# Side-chain preferences of a nanobody designed against a bacterial endonuclease/exonuclease/phosphatase domain

A loop proline, preceded by two histidines and followed by two acidic residues, is the most distinctive residue of the site examined here. It belongs to a bacterial endonuclease/exonuclease/phosphatase domain-containing protein, and the binder is a 125-residue nanobody. Every structure, and every gain, loss or tie reported below, is a computational estimate rather than a measurement.

Target sequence: MWVGDFNVAPEPIDVHDPKRLRNHVDFHPGARAALEQIREWGFEDVFRLHHPDEPEQYTFWDYRVRDAVRRRLGWRVDHIWATEPLARKSTGAWIDVEARLTERPSDHTFLVAEFAL

Starting nanobody: QVQLVESGGGSVQAGGSLRLSCAASGRTDSIAHLAWFRQAPGKERENVAVIVVNTGRTYYAESVKGRFTISRDNAKNTVYLQMNSLKPEDTAVYYCAAKPFGQYGYGGSERGYYWGQGTQVTVSS

Backbone model:
Amino acid sequence: MWVGDFNVAPEPIDVHDPKRLRNHVDFHPGARAALEQIREWGFEDVFRLHHPDEPEQYTFWDYRVRDAVRRRLGWRVDHIWATEPLARKSTGAWIDVEARLTERPSDHTFLVAEFAL
Amino acid sequence: QVQLVESGGGSVQAGGSLRLSCAASGRTDSIAHLAWFRQAPGKERENVAVIVVNTGRTYYAESVKGRFTISRDNAKNTVYLQMNSLKPEDTAVYYCAAKPFGQYGYGGSERGYYWGQGTQVTVSS
């Protein structure tokens, strides 16, 4: 299992404005291609396993952008990647947006995955 | 390898209903997503609906929400698409698709899917 801030939003659905952000370092085609090569070693994106087509699912909102969470100006750059045997046991995944809205929050929030071992 | 065989296509008048079926065989125990896609004449193939095998969670294209329902019969390895309130713009070849675990791409993306041969749906006005 590989978890954390990968600093890359893998797909257009993972950023708030994929057309405008196409050359941003966290969405650049080169970074996305490198990430895809690693994934092809046999990882499953556990969040997208459970939310394959759900837009506006973000783990990071820049503090410098006014009201970014409410305005949905975010990025999915934190991931939980599991190999196939472990991914088959996943029963859910979600993003804890409320943690981002608390006093003294990180500019990231928690990504959670559940497994039935 | 997964093999997929669609059935239930045909012609229907606008406002009518059809139910598509897809029988899956082969390595069906490794499937993460089952989906329906469609391709209208002169257009790119598009996702219509996805079902997450582990949880039964479903996703729909905006153009079909409230009219189409994807479902699965676990015992028969069969996935269905119930199409209600059909419109002429629903005319297309409909493809059943299966994405195994370890294939990259979210459920709406064509990447990582195995495909059936397709079944024609024609909706006349």

Residues are numbered sequentially along each chain, not by an antibody scheme. Mutations are always in the binder, and each mutant is built on and compared with the incumbent, the best design so far.

## 1. G102K+Y104F

Consider first G102K+Y104F, in CDR3. The backbone of G102 hydrogen-bonds to target R39 and E44, while Y104 hydrogen-bonds to target E11 and rests against E11, E36 and R39. The pair leaves predicted binding about the same, so the starting design stays.

The pose shifts, however. K102 keeps the bond to E44 but brings its positive charge near R39, and F104 moves onto target T83. Gains and losses may cancel.

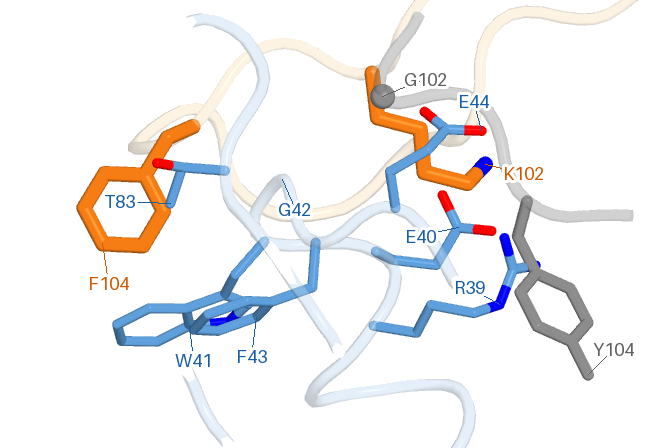
G102K+Y104F near target R39, E44 and T83, with old side chains gray, new ones orange and target residues blue. In every panel, a dashed line is a polar contact in that particular model; some don't hold up in repeat predictions, and the text doesn't count them.

## 2. G107D

G107, also in CDR3, only grazes target P52 and D53. The G107D variant is expected to keep the affinity of the incumbent, and is not adopted. The aspartate lies against target E11, where repulsion between the carboxylates may offset the added contact.

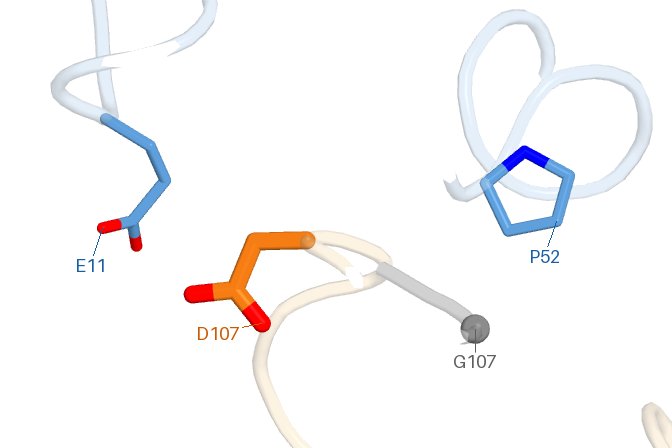
G107D with target E11 and P52, the old binder laid onto the new pose.

## 3. V50Y

V50, in CDR2, makes only glancing contact with target P52 and D53. Predicted affinity following V50Y turns out lower, and the mutation is dropped. The complex cannot be modelled with confidence, so any explanation is tentative, but a tyrosine may be too large to fit beside the proline loop.

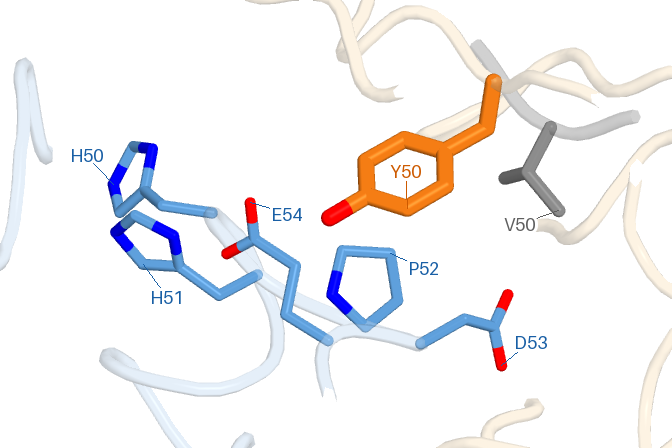
V50Y with the target segment from H50 to E54.

## 4. K99R

K99, in CDR3, has no persistent contact with the target. For the binder carrying K99R, the modelled association is favored, and this mutant becomes the incumbent.

R99 forms a salt bridge with target E44, probably because its longer side chain and broad guanidinium group reach a carboxylate that lysine does not hold. Elsewhere, binder S30 gains a hydrogen bond to target E84, and binder H33 and Y106 settle against target L49 and R48, respectively.

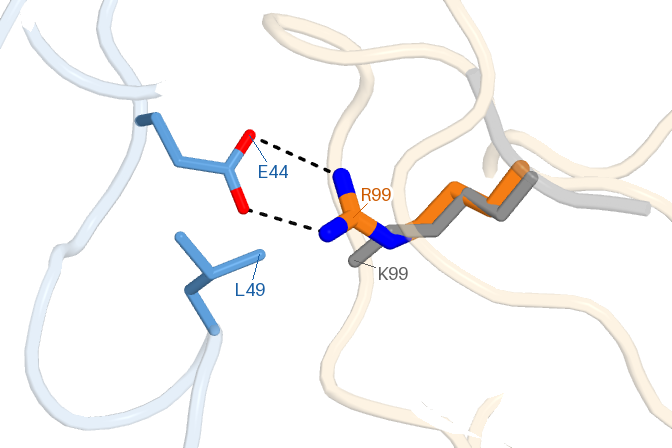
K99R with target E44 and L49.

## 5. N54Y

Binder N54, in CDR2, hydrogen-bonds to the backbone of target R88. The N54Y substitution reduces predicted affinity and is discarded. The tyrosine merely brushes target R88, K89 and S90, so it seems to give up the bond without finding a surface to pack against.

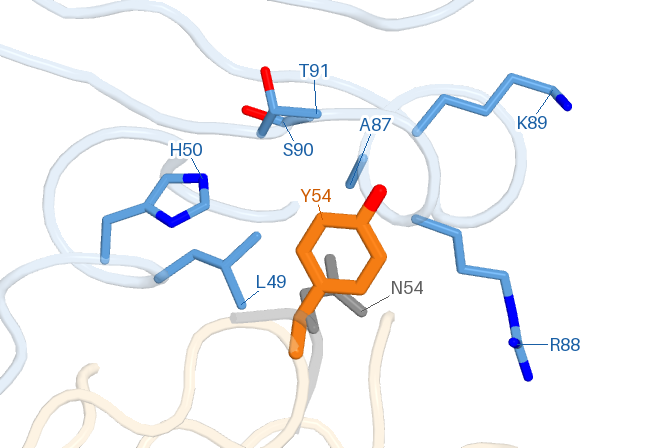
N54Y with target L49, H50 and A87 to T91.

## 6. Y104S

In the incumbent, Y104 hydrogen-bonds to target E11 and leans on E11 and R39. If Y104S goes ahead, the incumbent is predicted to be matched as a binder, so the tyrosine stays. Serine hydrogen-bonds to target E36 and E40 instead, and the backbone of binder G105 bonds to R39. These polar contacts plausibly make up for the lost ring.

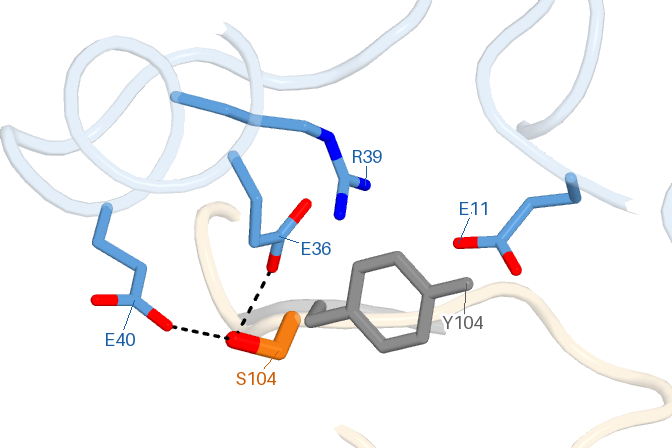
Y104S with target E11, E36, R39 and E40.

## 7. D29L

Next comes D29L, in CDR1, where the aspartate hydrogen-bonds through its backbone to target R88. Computed binding hardly changes, and the incumbent stands. L29 has no lasting target contact, which suggests that the bond contributes little or is offset by small gains elsewhere.

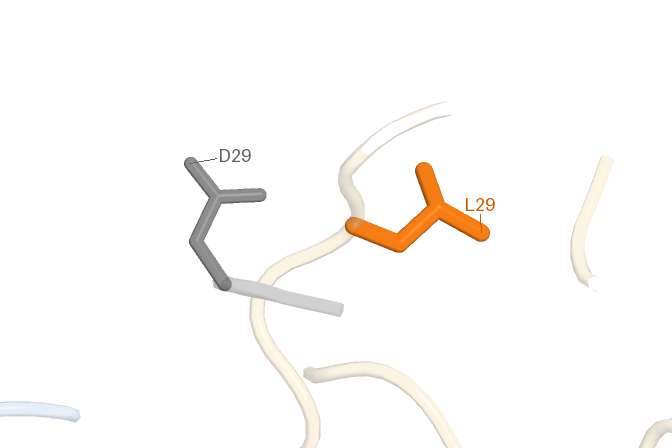
D29L, with the old binder laid onto the new pose and no target residue close enough to draw.

## 8. D29E

D29E lengthens the same residue, whose backbone bonds to target R88, while preserving its charge. The variant is predicted to keep the incumbent's affinity and is not taken up. E29 makes the same bond, as is reasonable for a main-chain contact.

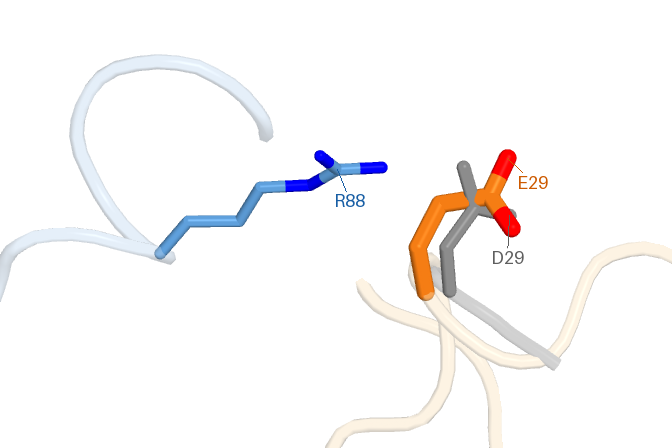
D29E with target R88.

## 9. Y106V

Y106, in CDR3, lies against target E11, I13, R48 and P52. Computed affinity following Y106V is essentially unchanged, and Y106 is retained. Valine still meets E11 and R48 but misses I13 and P52. New backbone bonds, from binder G102 to target R39 and from binder G107 to target P52, may compensate.

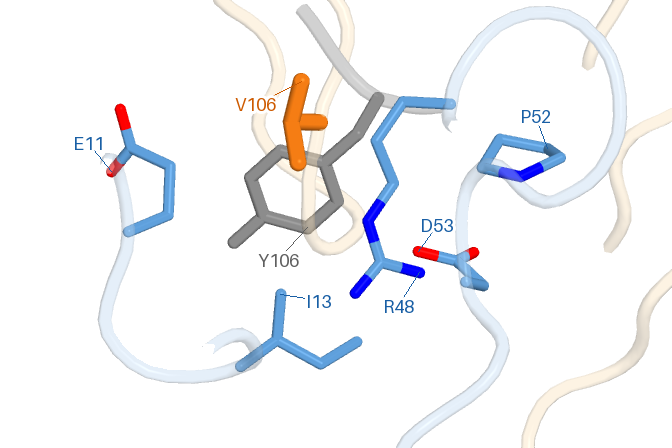
Y106V with target E11, I13, R48, P52 and D53.

## 10. D29K

D29K reverses the charge of the CDR1 residue whose backbone engages target R88. The predicted association is on par with the incumbent, which remains in place. K29 preserves the bond. With leucine, glutamate and lysine all tolerated, this side chain appears to matter little.

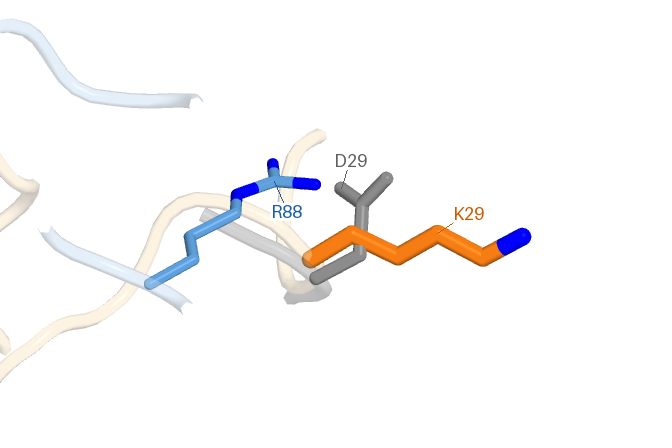
D29K with target R88.

## 11. A32Q

A32, in CDR1, sits just within reach of target E44 and L49. The A32Q substitution reduces modelled affinity and is rejected. Glutamine packs against L49, and binder S30 loses its bond to target E84. That bond also disappears in the neutral Y106V, so the contacts do not clearly explain the decline. Crowding beside L49 is one possibility.

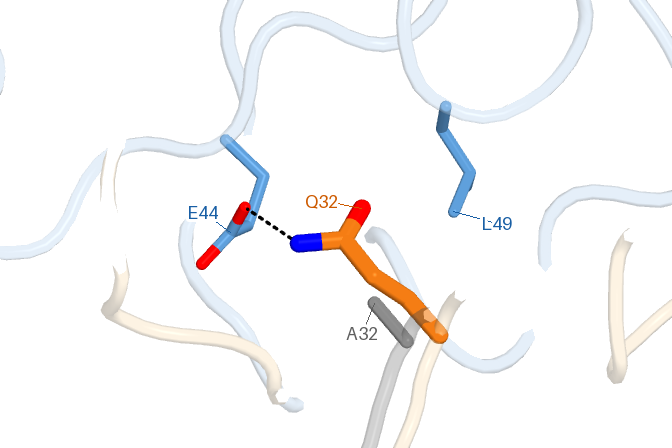
A32Q with target E44 and L49.

## 12. N54I+Y59F

N54I+Y59F alters two CDR2 residues. Binder N54 hydrogen-bonds to the backbone of target R88, while Y59 bonds to the backbone of target H50 and covers target P52 and E54. With both mutations, the incumbent is predicted to be outperformed, and the pair is carried forward alongside K99R.

Both hydrogen bonds are lost, but I54 packs against target L49, H50 and R88, and F59 stays on P52 and E54. Binder V50 also closes onto P52. A compact branched side chain may fit at position 54 where tyrosine does not, although neither mutation is tested alone and the credit cannot be divided.

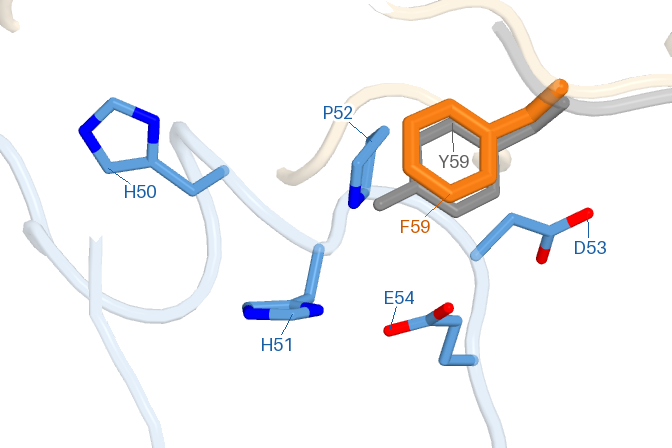
Y59F with the target segment from H50 to E54.

## 13. Q103S

With Q103S attention returns to CDR3, where the backbone of Q103 hydrogen-bonds to target R39. Predicted binding is about the same, so glutamine stays. Serine makes the same bond, suggesting that the main chain does the work here.

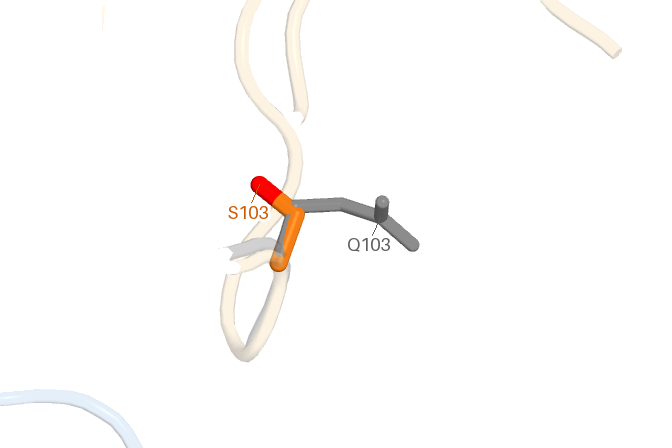
Q103S, with no target residue close enough to draw.

## 14. F101W

F101, in CDR3, nestles among target E44, L49, E84, A87 and R88. The F101W variant is expected to retain the incumbent's affinity and is not adopted. Tryptophan touches the same residues, while binder S30 lets go of E84 and binder I54 of R88. The patch seems to accept a larger ring without rewarding it.

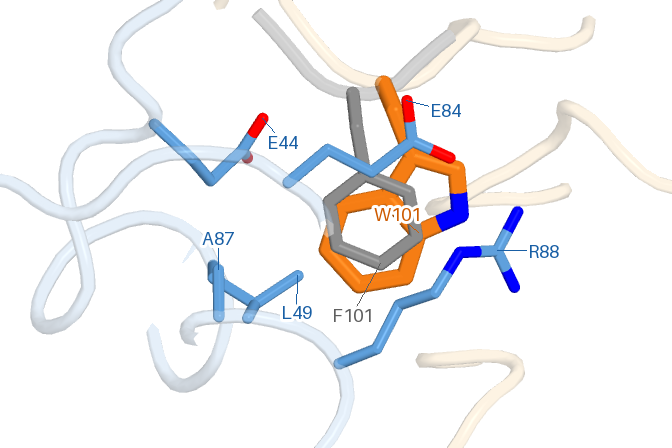
F101W with target E44, L49, E84, A87 and R88.

## 15. F101E+R111N

F101E+R111N replaces both the ring that occupies the target's L49 and A87 patch and a CDR3 arginine that now forms a salt bridge with target E36. Predicted affinity turns out far lower, and the pair is abandoned.

No reliable pose emerges. A glutamate would bring negative charge to a partly nonpolar patch bordered by target E44 and E84, and asparagine cannot form the salt bridge. Either change, or both, could be responsible.

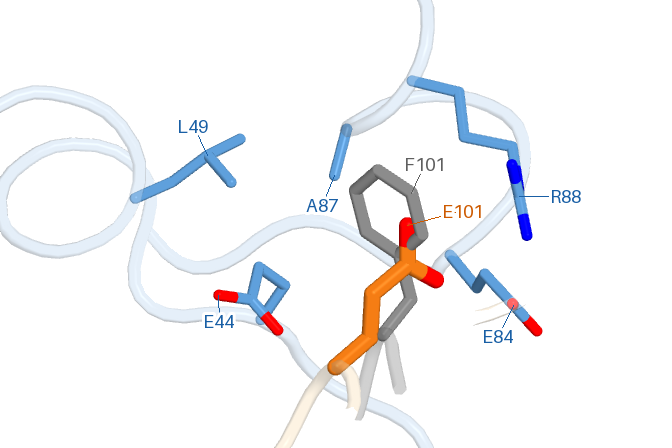
F101E with target E44, L49, E84, A87 and R88.

## 16. A32R+F101L

In A32R+F101L, the alanine that skims target E44 and L49 is enlarged, and the phenylalanine resting on E44, L49, E84, A87 and R88 loses its ring. The modelled association is strongly disfavored relative to the incumbent, which is kept.

L101 reaches only E84 and R88. R32 presses on L49, while binder V52 loses L49 and binder V50 loses target P52. An underfilled patch and crowding at position 32 are both plausible causes, the latter consistent with A32Q.

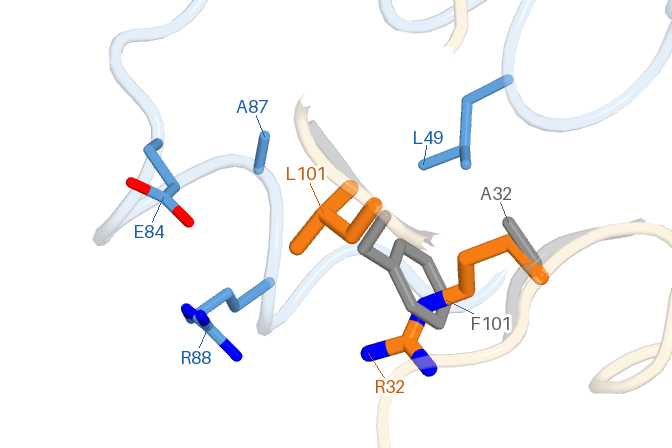
A32R+F101L with target L49, E84, A87 and R88, the old binder laid onto the new pose.

## The resulting design

The best design overall carries N54I+Y59F+K99R. It is predicted to bind far better than the starting nanobody, and its interface is modelled with moderate confidence.

Final nanobody: QVQLVESGGGSVQAGGSLRLSCAASGRTDSIAHLAWFRQAPGKERENVAVIVVITGRTFYAESVKGRFTISRDNAKNTVYLQMNSLKPEDTAVYYCAARPFGQYGYGGSERGYYWGQGTQVTVSS

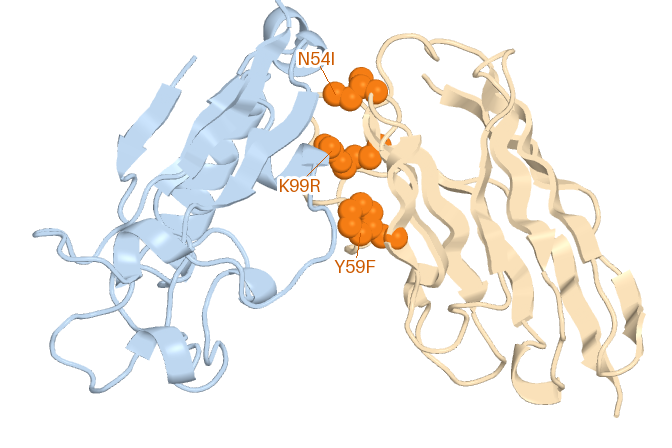
The whole final complex, with the target pale blue, the binder pale orange and side chains that differ from the start as orange spheres.

## What the target asks of a binder

The predictions favor a nonpolar core edged by charge pairs. Binder position 101 appears to need an aromatic ring, phenylalanine or tryptophan, against target L49 and A87, although the nonaromatic alternatives are tested only alongside other mutations. Isoleucine at 54 and phenylalanine at 59 are favored as a pair, joining binder H33, V50 and V52 around target L49 and P52. Arginine is preferred to lysine at 99, where it reaches target E44. Binder R57 and R111 add salt bridges to target E54 and E36, though neither is tested in isolation.

Positions 29 and 103 make backbone contacts and tolerate the substitutions tried, while 104 and 106 each accept a smaller residue. The predictions argue against tyrosine at 50 or 54, against enlarging A32, and against giving up the ring at 101 in either combination tried.